# Mutating a nanobody against RSAM/selenodomain-associated transferase 2

A glutamate in an acidic loop is the landmark of this site on RSAM/selenodomain-associated transferase 2 from Marinoscillum. It lies between an aspartate and a tyrosine, with helices forming much of the surrounding surface. The binder is a 124-residue nanobody. All structures and binding effects described here are computed, not measured.

Target sequence: MSYPLESIKFRFQITAAIVLNISIIIPTLNEVANIRRLCAFLCNHQANDHFEIIVVDGGSTDGTIDSISDLRKVTILNSHIASRAVQMNLGAANASFDVLYFVHADVILPYTFYADLQQALVDYQVGSYRYRFDSTKWLLRINGYFTRFSMLWCRGGDQTLFIQRSLFDQLGGFDEYFSVMEDFDLIRRAKKLTHFYIIPKEVIVSARKYEHNHYLRVQWANMQAFRMYRNGVKPEVIRHFYKESLKLATY

Starting nanobody: QVQLQESGGGLVQAGESLRLSCAASGGTSSIRRMGWFRQAPGKEREFVASINWHIGTTYAMDFVKGRFTISRDNSKNTLYLQMNSLKPEDTAVYYCAAAEHGGYRLYPHLVDYWGQGTQVTVSS

Numbering runs sequentially along each chain, without an antibody scheme. The glutamate is target E176, and in the starting model it meets all three of the binder's CDR loops, through R33, T57 and G102. Each variant is built from and compared with the incumbent, the best design so far.

## H109L

The H109L variant's predicted affinity for the target falls sharply. In the incumbent, H109 of CDR3 rests against target Q170 and hydrogen-bonds to its backbone. Leucine's side chain cannot form that bond, which may explain the loss, although the variant yields no reliable pose to inspect. The starting design stays.

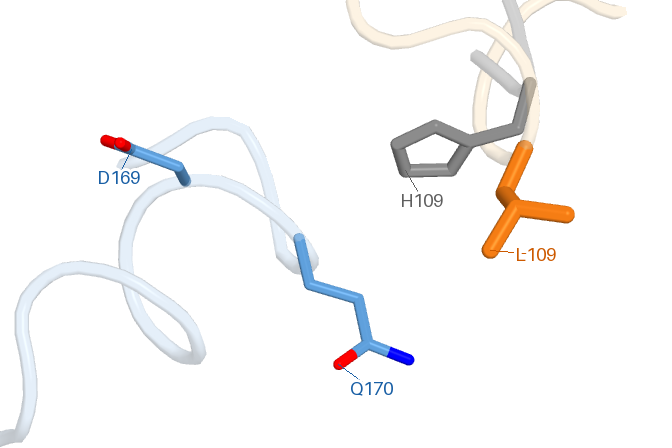
H109L near target D169 and Q170, with the old side chain in gray, the new one in orange and target residues in blue. Only one of the repeated predictions is pictured each time, with dashes for its possible hydrogen bonds; the description keeps to bonds found in a majority of the models.

## H54Y + Y107F

If the binder acquires H54Y + Y107F, the complex is predicted to be more stable. Position 54 in CDR2 makes no consistent target contact as either residue. In CDR3, Y107 lies against target D169 and hydrogen-bonds to it, whereas F107 gives up the bond and touches both D169 and G172.

A plain ring may fit here better, but neither mutation is tested alone, so neither can take the credit. Both enter the new incumbent.

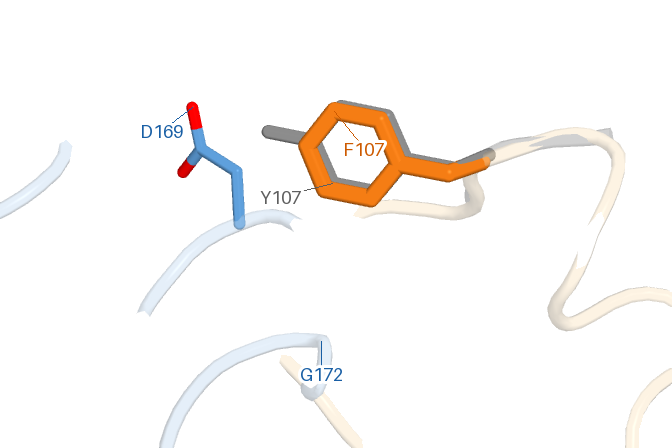
Y107F beside target D169 and G172.

## R32K

With the incumbent as the baseline, R32K lowers predicted affinity. R32 in CDR1 leans on target Y177. Lysine keeps that contact and forms a salt bridge with target D175, so the contacts alone do not explain the decline. Arginine's flat guanidinium group may suit the aromatic neighbor better, and R32 is retained.

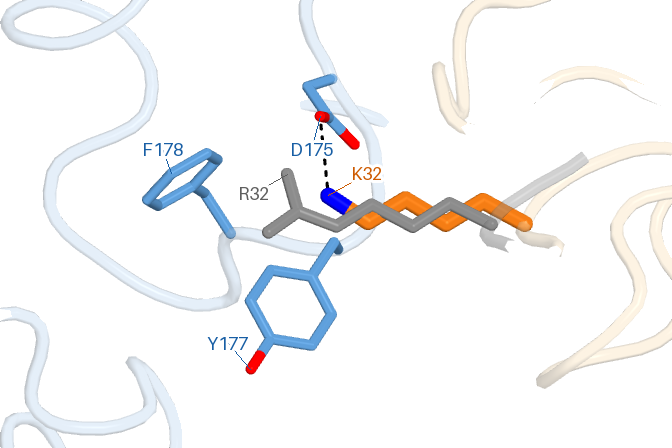
R32K with target D175, Y177 and F178.

## I55V

For predicted binding, I55V is inconsequential. I55 in CDR2 only grazes target I81, V86 and E176, while valine settles against I81 and E176. Both side chains are branched and hydrophobic, and the extra carbon of isoleucine appears to add little. With no clear gain, the incumbent keeps I55.

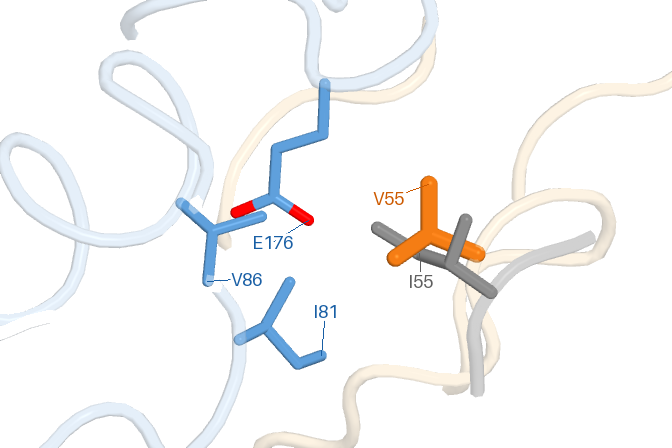
I55V among target I81, V86 and E176.

## N52W

The N52W variant's computed affinity drops steeply. N52 in CDR2 sits just within reach of target E176 and Y177, and with tryptophan there the complex cannot be modelled with confidence. The large indole probably lacks room so near the acidic loop. Light contact need not mean free space, and N52 stays.

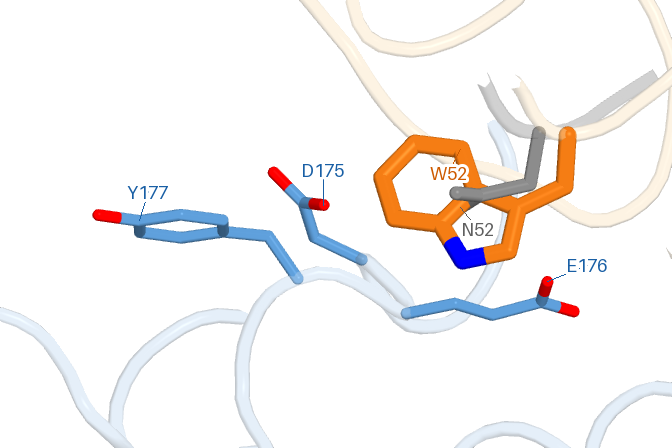
N52W next to target D175, E176 and Y177.

## L110V

With L110V, the complex is expected to be much less stable. L110 in CDR3 brushes target residues D169 through G172, while the shorter valine skims only Q170 and G172. Binder N52 gains a hydrogen bond to target E176, but the variant is still rejected.

Such faint contacts hardly account for so large a loss. Leucine may help shape CDR3 in a way that valine, which branches nearer the backbone, cannot.

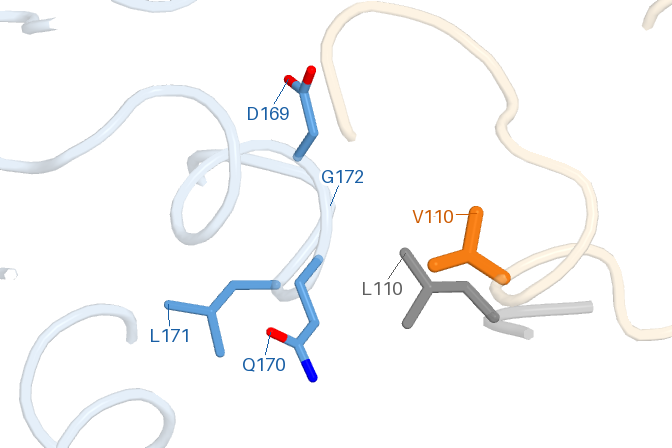
L110V alongside target D169, Q170, L171 and G172.

## G102F + F107L

Relative to the incumbent, G102F + F107L greatly lowers predicted affinity. Both positions are in CDR3: G102 uses its backbone to hydrogen-bond with target D175 and the backbone of E176, and F107 covers target D169 and G172. The variant has no dependable pose.

Phenylalanine could obstruct the close approach that glycine allows, and leucine removes a flat contact surface. Their effects cannot be separated here, and both are dropped.

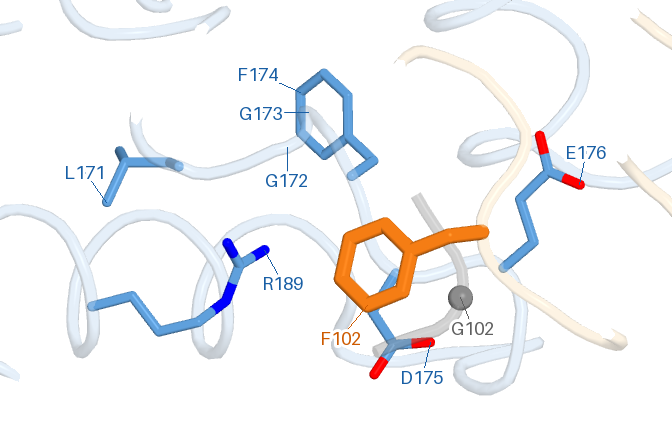
G102F by the target stretch from L171 to E176, with R189.

## H101F

For predicted binding, H101F is beneficial. H101 in CDR3 lies against target G172 and D175, and phenylalanine keeps both contacts while reaching R189. Elsewhere, binder N52 gains a hydrogen bond to E176, and binder Y104 comes to rest against G172.

The slightly larger, less polar ring plausibly covers the loop better, and aromatic faces pair well with arginine. H101F is carried forward.

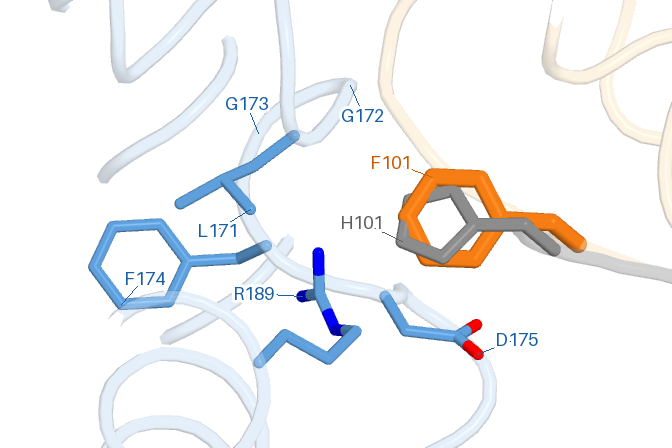
H101F with target G172, D175, R189 and neighboring residues.

## G102Y

The G102Y variant's modelled affinity decreases sharply. Tyrosine touches target E176 and Y177, but glycine's backbone hydrogen bonds to D175 and E176 disappear. Binder T57 also loses its bond to E176, and Y104 leaves G172.

This mutation isolates position 102, and it suggests that a ring here keeps the two backbones apart. That would also fit the earlier variant containing G102F. Glycine remains.

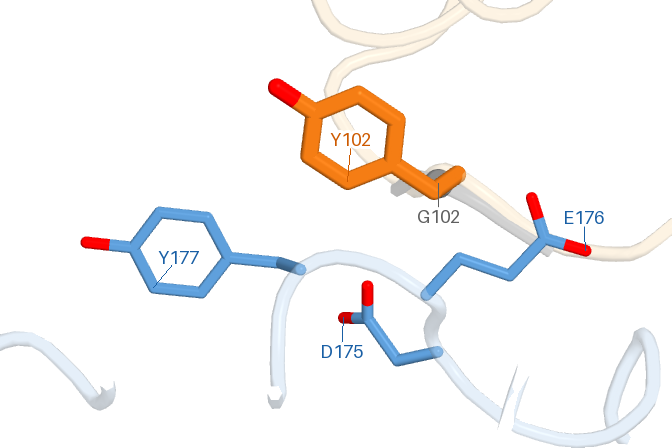
G102Y facing target D175, E176 and Y177.

## I55R

Should the binder acquire I55R, the complex is predicted to be far less stable. I55 in the incumbent nestles against target I81 and E176. Arginine trades these contacts for a hydrogen bond to the E176 backbone, with no salt bridge.

Since valine is tolerated, the position seems to prefer a compact hydrophobic group, even with an acid nearby. I55 is kept.

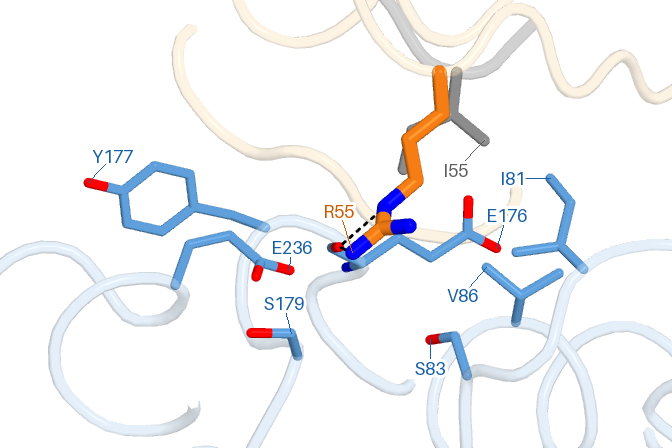
I55R amid target I81, V86, E176 and Y177.

## H109I + L110T

Against the incumbent, H109I + L110T lowers predicted affinity by a wide margin. Isoleucine loses H109's hydrogen bond and packing with target Q170 and finds no lasting replacement. L110's light contacts with Q170, L171 and G172 dwindle to a faint one between threonine and Q170.

The result echoes both H109L and L110V, so either mutation could be responsible. Neither is adopted.

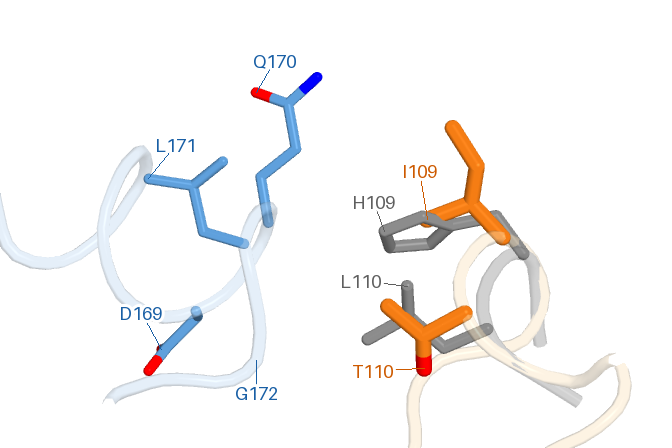
H109I + L110T near target D169, Q170, L171 and G172.

## T57Y

For computed binding, T57Y makes little difference. T57 in CDR2 touches target V86 and hydrogen-bonds to E176. Tyrosine gives up that bond, spreads across target S79, I81 and V86, and bonds to the S79 backbone. Binder R32 gains a salt bridge with D175, while N52 loses its bond to E176.

The gains and losses appear to cancel, and the incumbent stands.

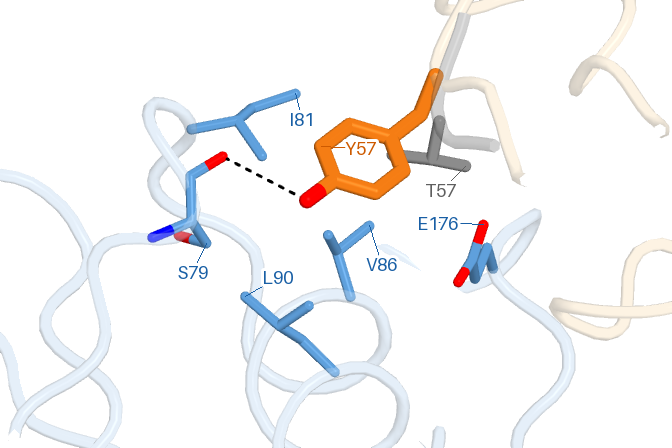
T57Y with target S79, I81, V86 and E176.

## A99S

The A99S variant's predicted affinity increases. Position 99, near the base of CDR3, has no persistent contact with the target as alanine or serine. The only change noted at the interface is that binder Y104 loses its packing against target G172, which does not explain a gain.

The added hydroxyl might steady the loop from within. A99S joins the incumbent.

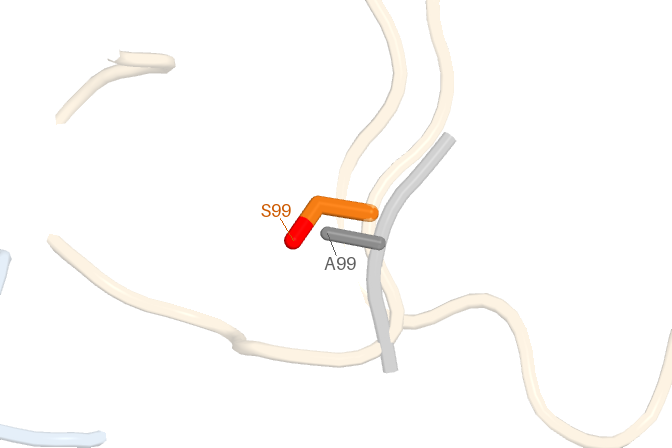
A99S, with no target residue close enough to be drawn.

## T57S

With T57S, the complex is expected to be about as stable as before. Serine preserves threonine's contact with target V86 and its hydrogen bond to E176. Nearby, binder Y59 gains contact with target N89 and a bond to E176, without a net benefit.

Taken with T57Y, this suggests a permissive position. T57 is left in place.

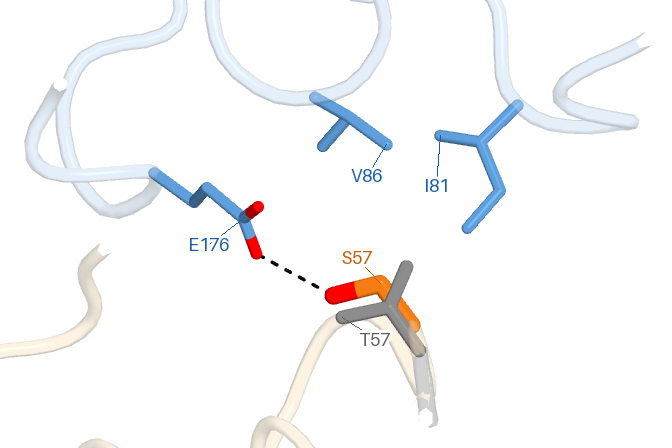
T57S beside target I81, V86 and E176.

## L110F

Compared with the incumbent, L110F lowers predicted affinity. Where leucine merely skirts target Q170, L171 and G172, phenylalanine presses against L171 and G172.

Firmer contact evidently does not ensure a better design. Valine and phenylalanine both fare worse than leucine, suggesting that its particular shape suits this part of CDR3. L110 stays.

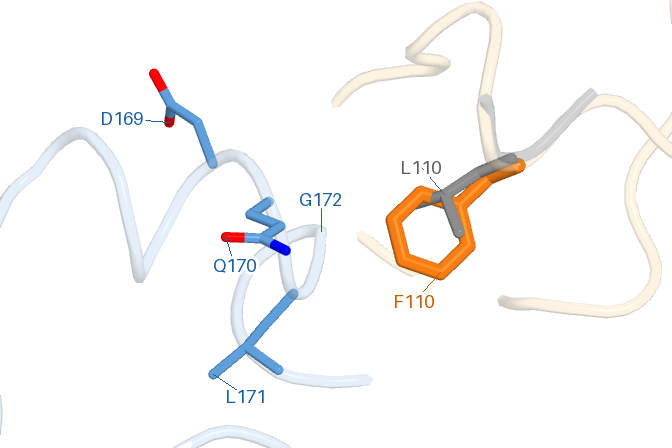
L110F against target D169, Q170, L171 and G172.

## I55V in the updated incumbent

For predicted binding, I55V is again neutral, now with F101 and S99 present. Here isoleucine sits against target I81 and E176, while valine only brushes them and V86. Binder T57 adds packing against E176.

The earlier comparison had valine making the firmer contacts, so these small shifts probably matter little. The incumbent is unchanged.

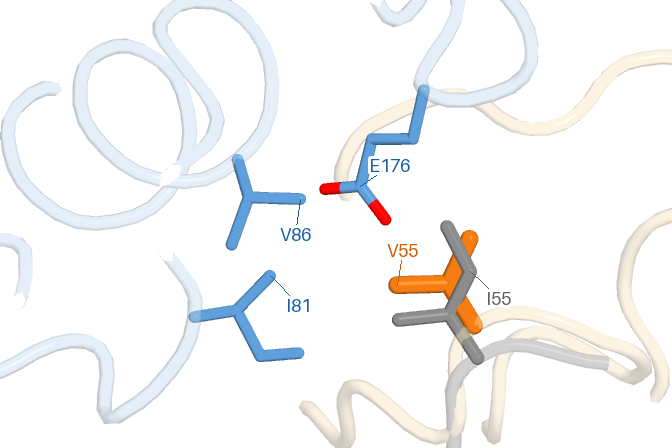
I55V near target I81, V86 and E176.

## What the target wants from a binder

The best design carries H54Y + A99S + H101F + Y107F. Its predicted binding is far better than that of the starting nanobody, and its interface is modelled with confidence.

Final nanobody: QVQLQESGGGLVQAGESLRLSCAASGGTSSIRRMGWFRQAPGKEREFVASINWYIGTTYAMDFVKGRFTISRDNSKNTLYLQMNSLKPEDTAVYYCAASEFGGYRLFPHLVDYWGQGTQVTVSS

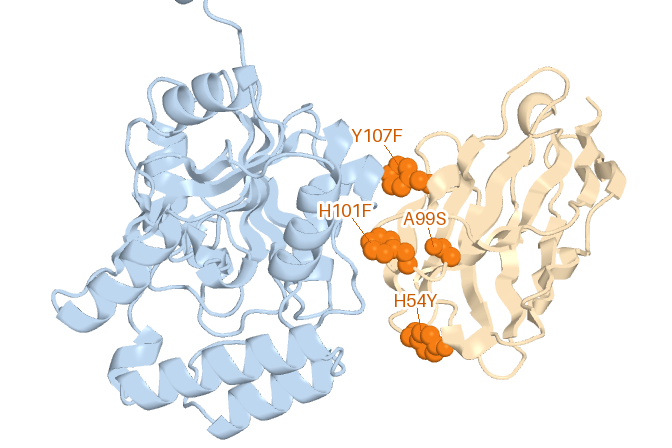
The final complex, with the target in pale blue, the binder in pale orange and side chains that differ from the start as orange spheres.

The predictions favor a binder that surrounds target E176 with polar partners: a salt bridge from R33, hydrogen bonds from N52 and T57, and a backbone bond from G102. They also favor aromatic rings over the neighboring surface. Binder F101 covers G172, D175 and R189, while F107 covers D169 and G172, though its benefit is seen only together with Y54. Binder Y104 spans N89, A93 and F168 and bonds to D169 and G172, and Y59 touches A93. R33, Y59 and Y104 are never mutated, so their roles rest on the structures alone.

Elsewhere on the binder, the predictions prefer arginine at 32 against target Y177, histidine at 109 for the Q170 backbone, leucine at 110 and serine at 99. Position 55 accepts isoleucine or valine beside target I81, and position 57 accepts threonine, serine or tyrosine.

They disfavor bulky rings at 52 and 102, arginine at 55, an aliphatic side chain at 109, and valine or phenylalanine at 110. Added contacts alone are a poor guide at this site, where the favored designs keep CDR3 bonded to the target's backbone at both Q170 and E176.